User: The target is a His-Me finger endonuclease from Homburgvirus, possibly a single domain of it.

Target sequence: MAKARDILDAKKWTEIRDFRRYSINRDGEVANNITGHLLKVSFAPRLGYTVKLVDDTSNLQQVVKLADLLARTFVPSVLGATQVVFIDGDKKNLDLNNLEYRL

Starting nanobody, numbered sequentially along the chain: EVKLVESGGGLVQPGGSLRLSCAASGSISSYRIMGWYRQTPGKQRDLVADIFSDGIKNYGDSVKGRFTISRDNTKNTVYLQMNSLKPEDTAVYYCYGYSSDFEAYWGQGTQVTVSS

This is the structural model for those sequences.
């Protein structure tokens, strides 16, 4: 029988650094590893798409940009670059090809 | 076969203490996370506390400072020391383990009742 993890693995889920209760896939879906449920994704004009995660060392929910999670998980890093940008300028376009680090 | 077995629940007066234990048995060699959720009738399960295999701990807001979680990795056992208990802590406490195989397992639950 497929376990909840096996169903999630069909989409190639990666555990999120500093938020190890959660995993993310290349489509930008975020799942709770314990409950198996997908997290609600919100949109804010200044932040873009966000999710609320409980970080590993605190019990506070943090609002985290989905683009930042996708980039640090799947986009090659650039030494000294911490800013994730949308190549086409559209914060709703989370395609990995539209995300890059810039100095 | 994987089994998580809770113990230590019961009836206690306000201000009292209880210690919950949960032992995992079966074929799983290690657990990445072990911890506790609790549930009152008609509500969703709430995180009480959990602890990573490297010792990082997390607590729900309502239990911080009163509850202490610990684990023994060699026995795959997690403990919850509950001090200064309040009536609002009354719930079924469920143990869980997130295994090295990336699978979540749940215990059957143990009742904790805090009342005079």
């Amino acid at each position: 029988m497929a376990k909840a993890r096996d169903i999630l693995d069909a989409k190639k889920w990666t555990e999120i650094r500093d938020f190890r209760r959660y995993s993310i896939n290349r489509d930008g879906e975020v799942a709770n590893n314990i409950t198996g449920h997908l997290l609600k994704v919100s949109f804010a004009p200044r932040l873009g798409y966000t999710v609320k995660l409980v970080d590993d060392t605190s019990n506070l929910q943090q609002v985290v940009k989905l683009a930042d999670l996708l980039a640090r998980t799947f986009v090659p890093s650039v030494l000294g670059a911490t800013q994730v940008v949308f190549i086409d300028g559209d914060k709703k376009n989370l395609d990995l090809n539209n995300l890059e680090y810039r100095l | 076969e994987v089994k998580l077995v809770e113990s230590g629940g019961g009836l206690v007066q306000p201000g009292g203490s209880l210690r919950l234990s949960c032992a995992a048995s079966g074929s799983i060699s290690s657990y990445r996370i072990m911890g506790w959720y609790r549930q009152t009738p008609g509500k969703q399960r709430d995180l009480v506390a959990d602890i990573f295999s490297d010792g990082i701990k997390n607590y729900g807001d309502s239990v911080k400072g009163r509850f202490t979680i610990s684990r023994d990795n060699t026995k795959n056992t997690v403990y919850l020391q509950m001090n200064s208990l309040k009536p609002e802590d009354t719930a079924v406490y469920y143990c869980y383990g997130y295994s090295s195989d990336f699978e979540a397992y749940w215990g059957q639950g143990t009742q904790v009742t805090v009342s005079s």

Everything said here about structures and binding comes from computational prediction, not measurement.

The first step makes the binder substitutions F52→V and I56→G in CDR2 and Y98→H in CDR3. The starting design has no reliable placement on the target, so the old residues have no assignable partners. Is predicted complex formation favoured or disfavoured?

Expert: Disfavoured. The variant also lacks a reliable placement, so contacts cannot explain the difference. The starting design remains the template, the best design so far, on which each step builds.

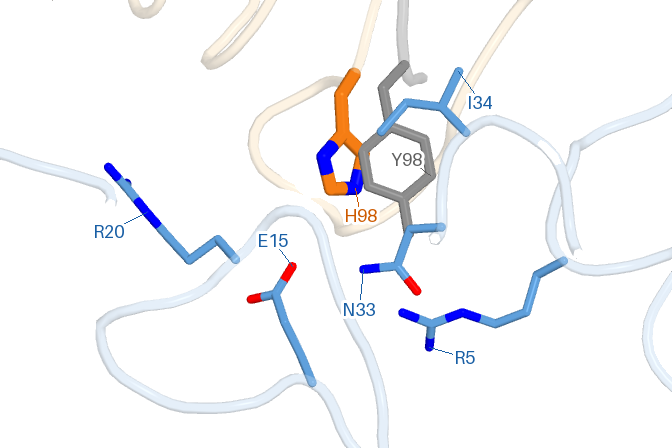
Y98→H, with the old side chain in gray, the new one in orange and target residues R5, E15, R20, N33 and I34 in blue. Here and below, any dashes link polar atoms that lie close in one sampled model; the discussion ignores those that don't recur across predictions.

User: Next come I33→T in CDR1 with F52→L and D54→N in CDR2, again with no known partners. Are they deleterious to predicted binding?

Expert: Yes, deleterious. They make position 33 more polar and remove a ring and a negative charge, but without a trustworthy pose none can be singled out. The template stays.

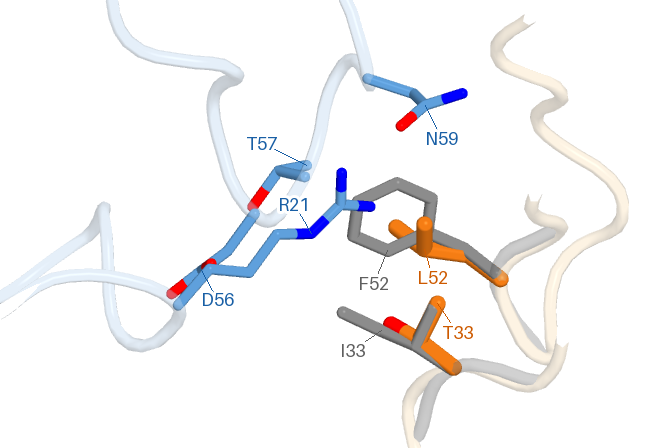
F52→L and I33→T, with target R21, D56, T57 and N59.

User: Take F52→G and Y59→F in CDR2 with Y96→K in CDR3, whose contacts are likewise undefined. Is the binder predicted to become less sticky toward the target?

Expert: Yes, less sticky. Two aromatic rings and their packing surface are gone, though no dependable complex shows whether that is the cause. None of these substitutions is kept.

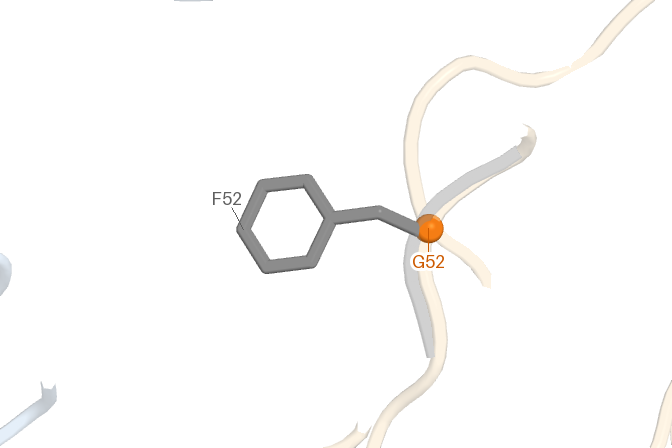
F52→G, with no target residue near enough to be drawn.

User: What is the predicted net effect of I56→L, Y96→R and Y98→R, still with no established contacts?

Expert: A net loss in binding. Two CDR3 tyrosines become long, positively charged side chains, but the pose remains uncertain and offers no explanation. The template is unchanged.

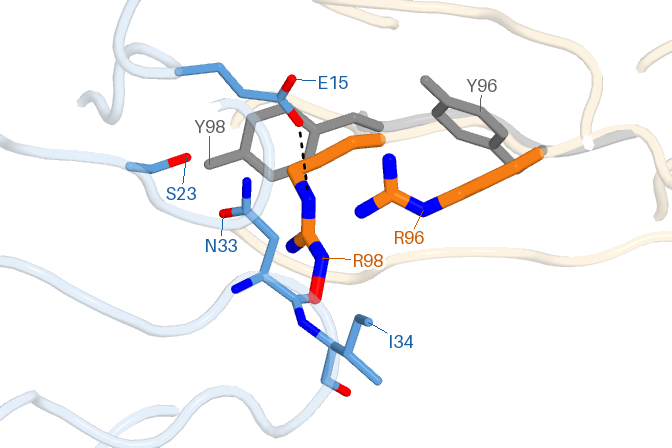
Y98→R and Y96→R, with target E15, S23, N33 and I34.

User: Now N58→G in CDR2 and F102→Y in CDR3, neither with an assignable partner beforehand. Is predicted binding preserved?

Expert: Preserved and greatly improved, and the binder now takes up a well-defined position. G58 lies in light contact with target R21 and N59, while Y102 rests against target K3. Dropping the side chain at 58 may let CDR2 approach more closely, and tyrosine adds a hydroxyl suited to a polar surface, but their shares cannot be separated. Both enter the template.

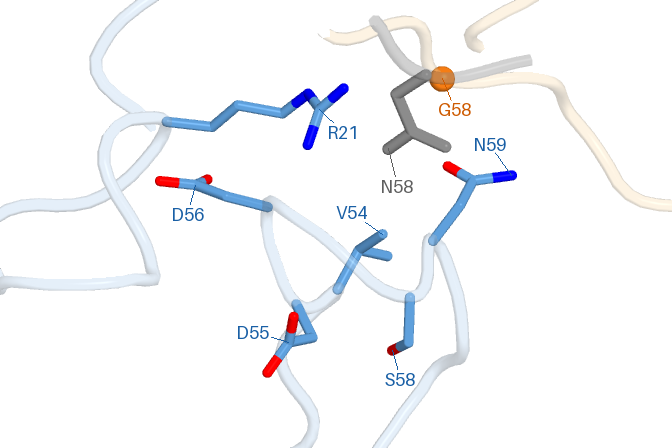
N58→G, with target R21, D56, S58 and N59 among its neighbours.

User: Consider I56→V, Y96→R and E103→R. Binder I56 grazes target R20, D56 and T57, Y96 sits against target I34, and E103 has no consistent partner. Is predicted complex formation favoured or disfavoured?

Expert: Strongly disfavoured, and the defined pose is lost. Arginine at 96 may be a poor companion for the hydrophobic I34, and the added positive charge may be unwelcome on an arginine-bearing target surface. Either is only an inference from a combined change. The template stands.

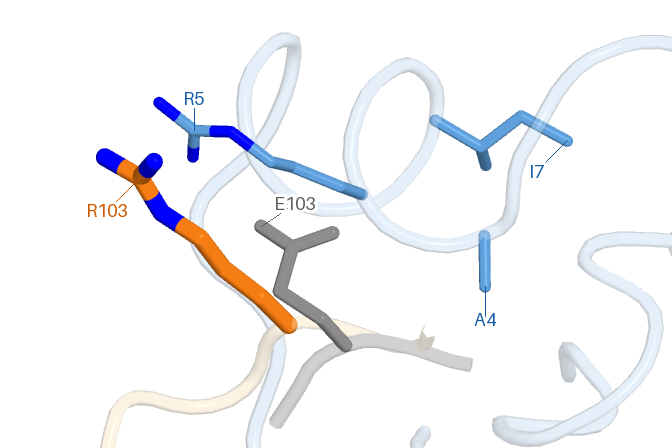
E103→R, with target A4, R5 and I7.

User: In CDR2, binder K57 brushes target N59, and G58 brushes target R21 and N59. Are K57→T and G58→S deleterious in the predictions?

Expert: Yes, deleterious. S58 hydrogen-bonds to and packs against target N59, and binder I56 settles against target T57. However, the new threonine has no steady partner, and binder framework residue Y37 loses its packing on target I34. Possibly the binder shifts to accommodate the serine, giving up hydrophobic contact elsewhere. An extra hydrogen bond does not guarantee a gain, and the pair is dropped.

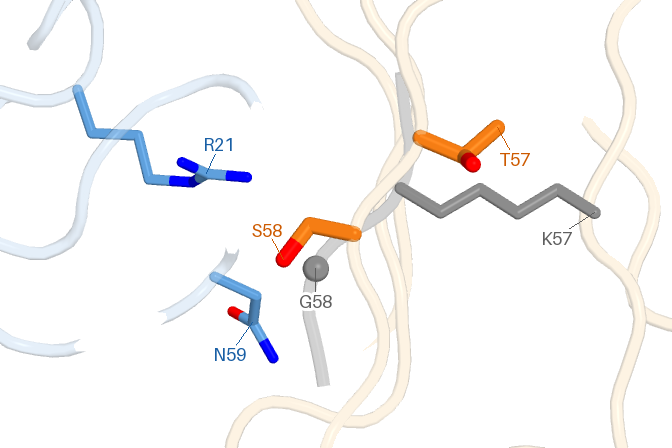
G58→S and K57→T, with target R21 and N59.

User: How about I56→N, Y98→W and A104→S? Binder I56 lightly touches target R20, D56 and T57, Y98 lies against target N33 and I34, and A104 also meets I34. Is the binder predicted to become less sticky?

Expert: Yes, much less sticky, with no reliable pose left. Two of the substitutions border target I34, where tryptophan may be too bulky and serine too polar, although asparagine at 56 could also contribute. The template is retained.

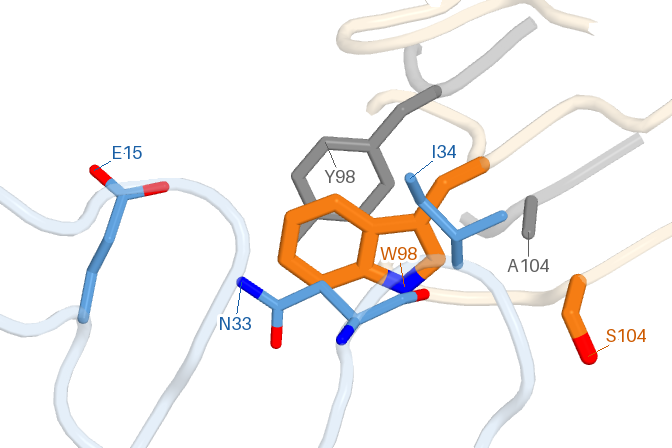
Y98→W and A104→S, with target E15, N33 and I34.

User: Binder D50 in CDR2 forms a salt bridge with target R21, F52 packs against target R20, R21 and D56, and E103 has no regular contact. What is the predicted net effect of D50→Y, F52→W and E103→V?

Expert: A large net loss in binding, and the binder's placement becomes uncertain. Tyrosine cannot supply the charge that pairs with R21, and two larger rings close together may crowd the site. The three effects cannot be separated, and none is carried forward.

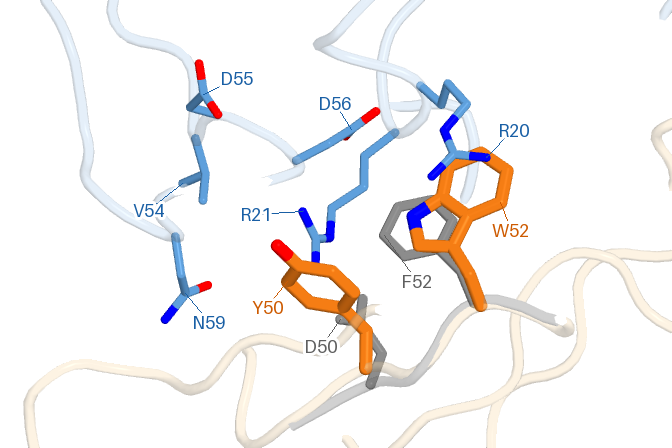
F52→W and D50→Y, with target R20, R21, D56 and N59, the variant overlaid on the template's pose.

User: Binder D54 makes a salt bridge with R20 in a target loop. Is predicted binding preserved with D54→N alone?

Expert: No, it is sharply reduced, and no dependable pose remains. Asparagine has nearly the shape of aspartate but no charge, so this single substitution suggests that the negative charge facing R20 is what matters. The template keeps D54.

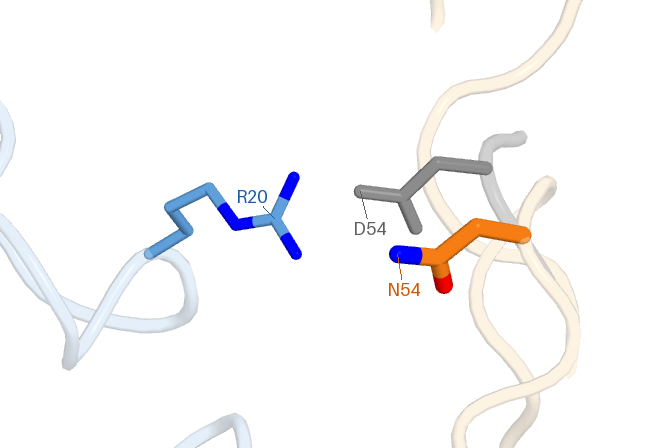
D54→N, with target R20.

User: Binder D50 pairs with the neighbouring target arginine, R21. Is predicted complex formation favoured or disfavoured by D50→Q alone?

Expert: Strongly disfavoured, again without a reliable pose. Glutamine can hydrogen-bond, but it is neutral and longer. Since the variant carrying tyrosine here also fares badly, loss of the salt bridge is the likeliest common cause. D50 stays.

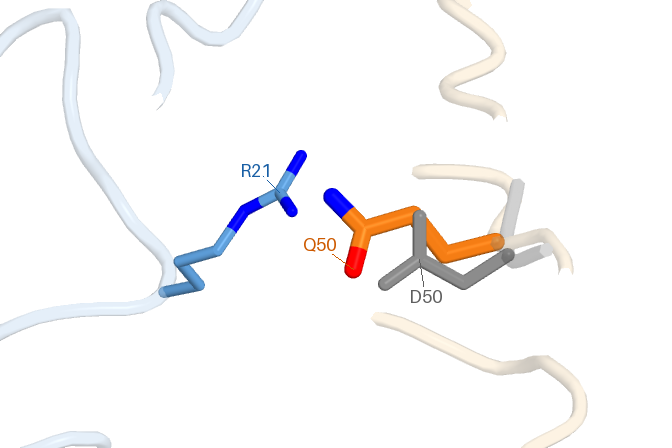
D50→Q, with target R21.

User: Binder I56 only skims target R20, D56 and T57. Is I56→Y by itself deleterious to predicted binding?

Expert: No, it is advantageous. Y56 packs against target T57, turning a glancing contact into a firmer one. The ring probably reaches across to this loop better than the shorter isoleucine does, and its hydroxyl suits polar surroundings. Y56 joins the template.

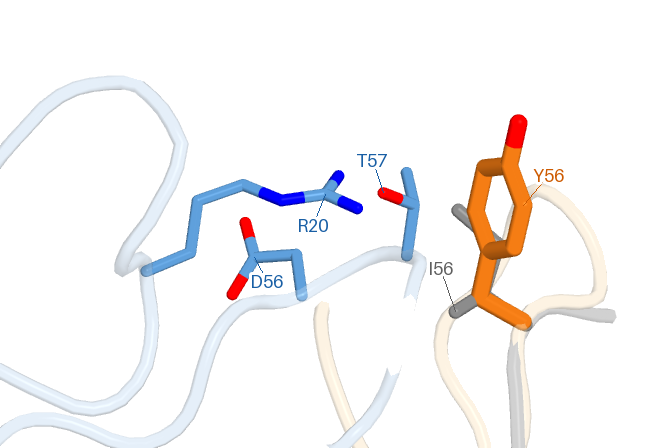
I56→Y, with target R20, D56 and T57.

User: Next are D54→E and Y96→V. Binder D54 is salt-bridged to target R20, and Y96 rests on target I34. Is the binder predicted to become less sticky?

Expert: No, it becomes stickier. E54 keeps the salt bridge, and V96 still packs against I34. Unlike asparagine, glutamate retains the charge, while valine offers a hydrophobic surface, so both interactions plausibly tolerate a change in size. Meanwhile, binder R32 comes close to the like-charged target R20, and binder Y59 loses a backbone hydrogen bond to target N59. The contacts do not explain the net gain, but both substitutions go into the template.

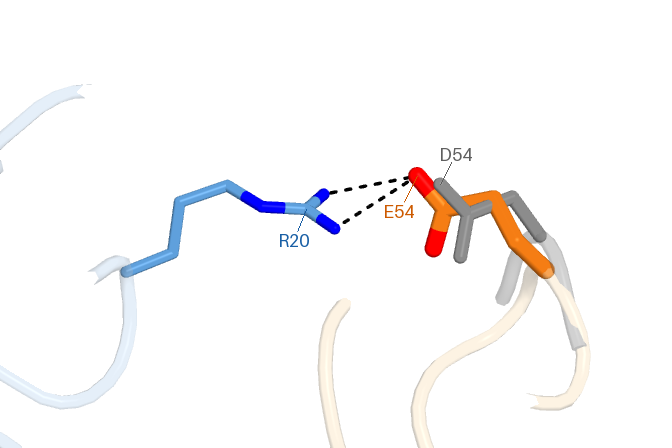
D54→E, with target R20.

User: Binder I33 in CDR1 packs against target R21, and Y102 now lies against target E15. What is the predicted net effect of I33→V and Y102→S?

Expert: A large net loss in binding. V33 no longer packs against R21 and only grazes target I34, while S102 has no lasting contact. Binder Y98 also loses a hydrogen bond to target N33, although binder Y59 regains its backbone bond to target N59. The smaller side chains seem unable to reach their former partners, but which matters more is unresolved. The template keeps I33 and Y102.

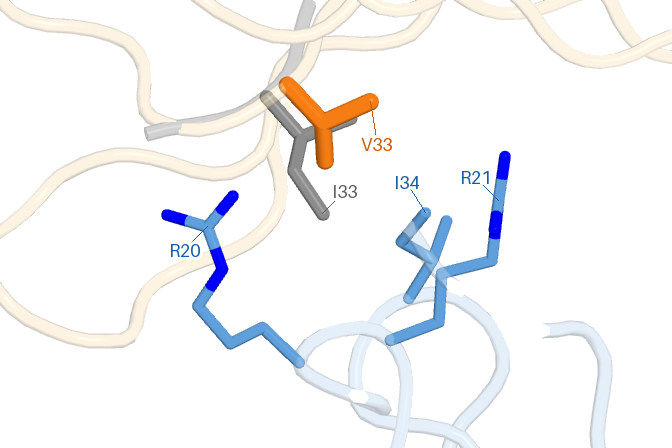
I33→V, with target R20, R21 and I34.

User: Take R32→K, K57→T and V96→Y. Binder R32 in CDR1 forms a salt bridge with target E15 while sitting near target R20, K57 brushes target N59, and V96 packs against target I34. Is predicted binding preserved?

Expert: Preserved and improved. K32 keeps the salt bridge to E15 without the close approach to R20, binder T57 still brushes N59, and the restored Y96 packs against I34. Relief of repulsion between positive charges is a plausible reason, though no variant isolates it. K57→T also appears in an earlier losing pair, so its own effect is unclear. All three enter the template.

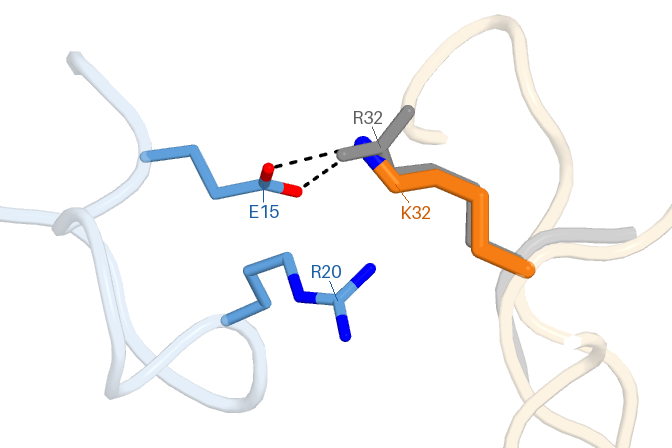
R32→K, with target E15 and R20.

User: Now I33→A, G58→F and Y98→F. Binder I33 packs against target R21, G58 lightly touches target R21 and N59, and Y98 hydrogen-bonds to target E15 and N33 while resting against N33. Is predicted complex formation favoured or disfavoured?

Expert: Strongly disfavoured, with no trustworthy pose. Alanine removes packing surface, phenylalanine at 58 adds bulk where there may be little room, and phenylalanine at 98 lacks the hydrogen-bonding hydroxyl. Any of these could be responsible, and the template stays.

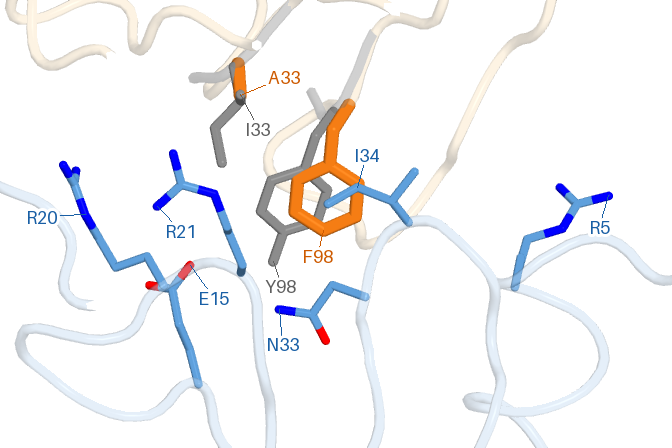
Y98→F and I33→A, with target E15, R21, N33 and I34 among those drawn.

User: Which design is best overall?

Expert: The one carrying R32→K, D54→E, I56→Y, K57→T, N58→G and F102→Y. It is predicted to bind far better than the start, with a confidently modelled interface.

Its sequence: EVKLVESGGGLVQPGGSLRLSCAASGSISSYKIMGWYRQTPGKQRDLVADIFSEGYTGYGDSVKGRFTISRDNTKNTVYLQMNSLKPEDTAVYYCYGYSSDYEAYWGQGTQVTVSS

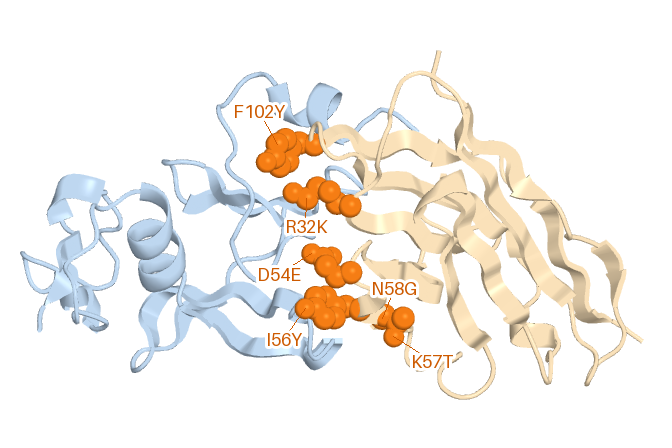
The whole final complex, with the target in pale blue, the binder in pale orange and side chains that differ from the start as orange spheres.

User: What does this target want from a binder?

Expert: The predictions most clearly favour acidic side chains facing its adjacent loop arginines: binder D50 for target R21, and binder D54 or E54 for target R20. Binder I33 packs against R21, and F52 against both arginines and target D56. Beside them, tyrosine at binder position 56 is favoured for covering target D56 and T57.

Target I34 is the hydrophobic centre, met by binder Y96 and A104 and framework residues Y37 and W106, with valine also accommodated at 96. Target E15 takes a salt bridge from binder K32, packing from Y102 and a hydrogen bond from Y98, which also bonds to target N33. Binder E103 rests against R5 in a target helix.

Above all, the predictions argue against neutralising position 50 or 54. More tentatively, because the evidence comes from combined substitutions, they favour keeping glycine at 58 and tyrosine at 98, and avoiding smaller side chains at 33 and 102, charged ones at 96, and positive charge close to target R20.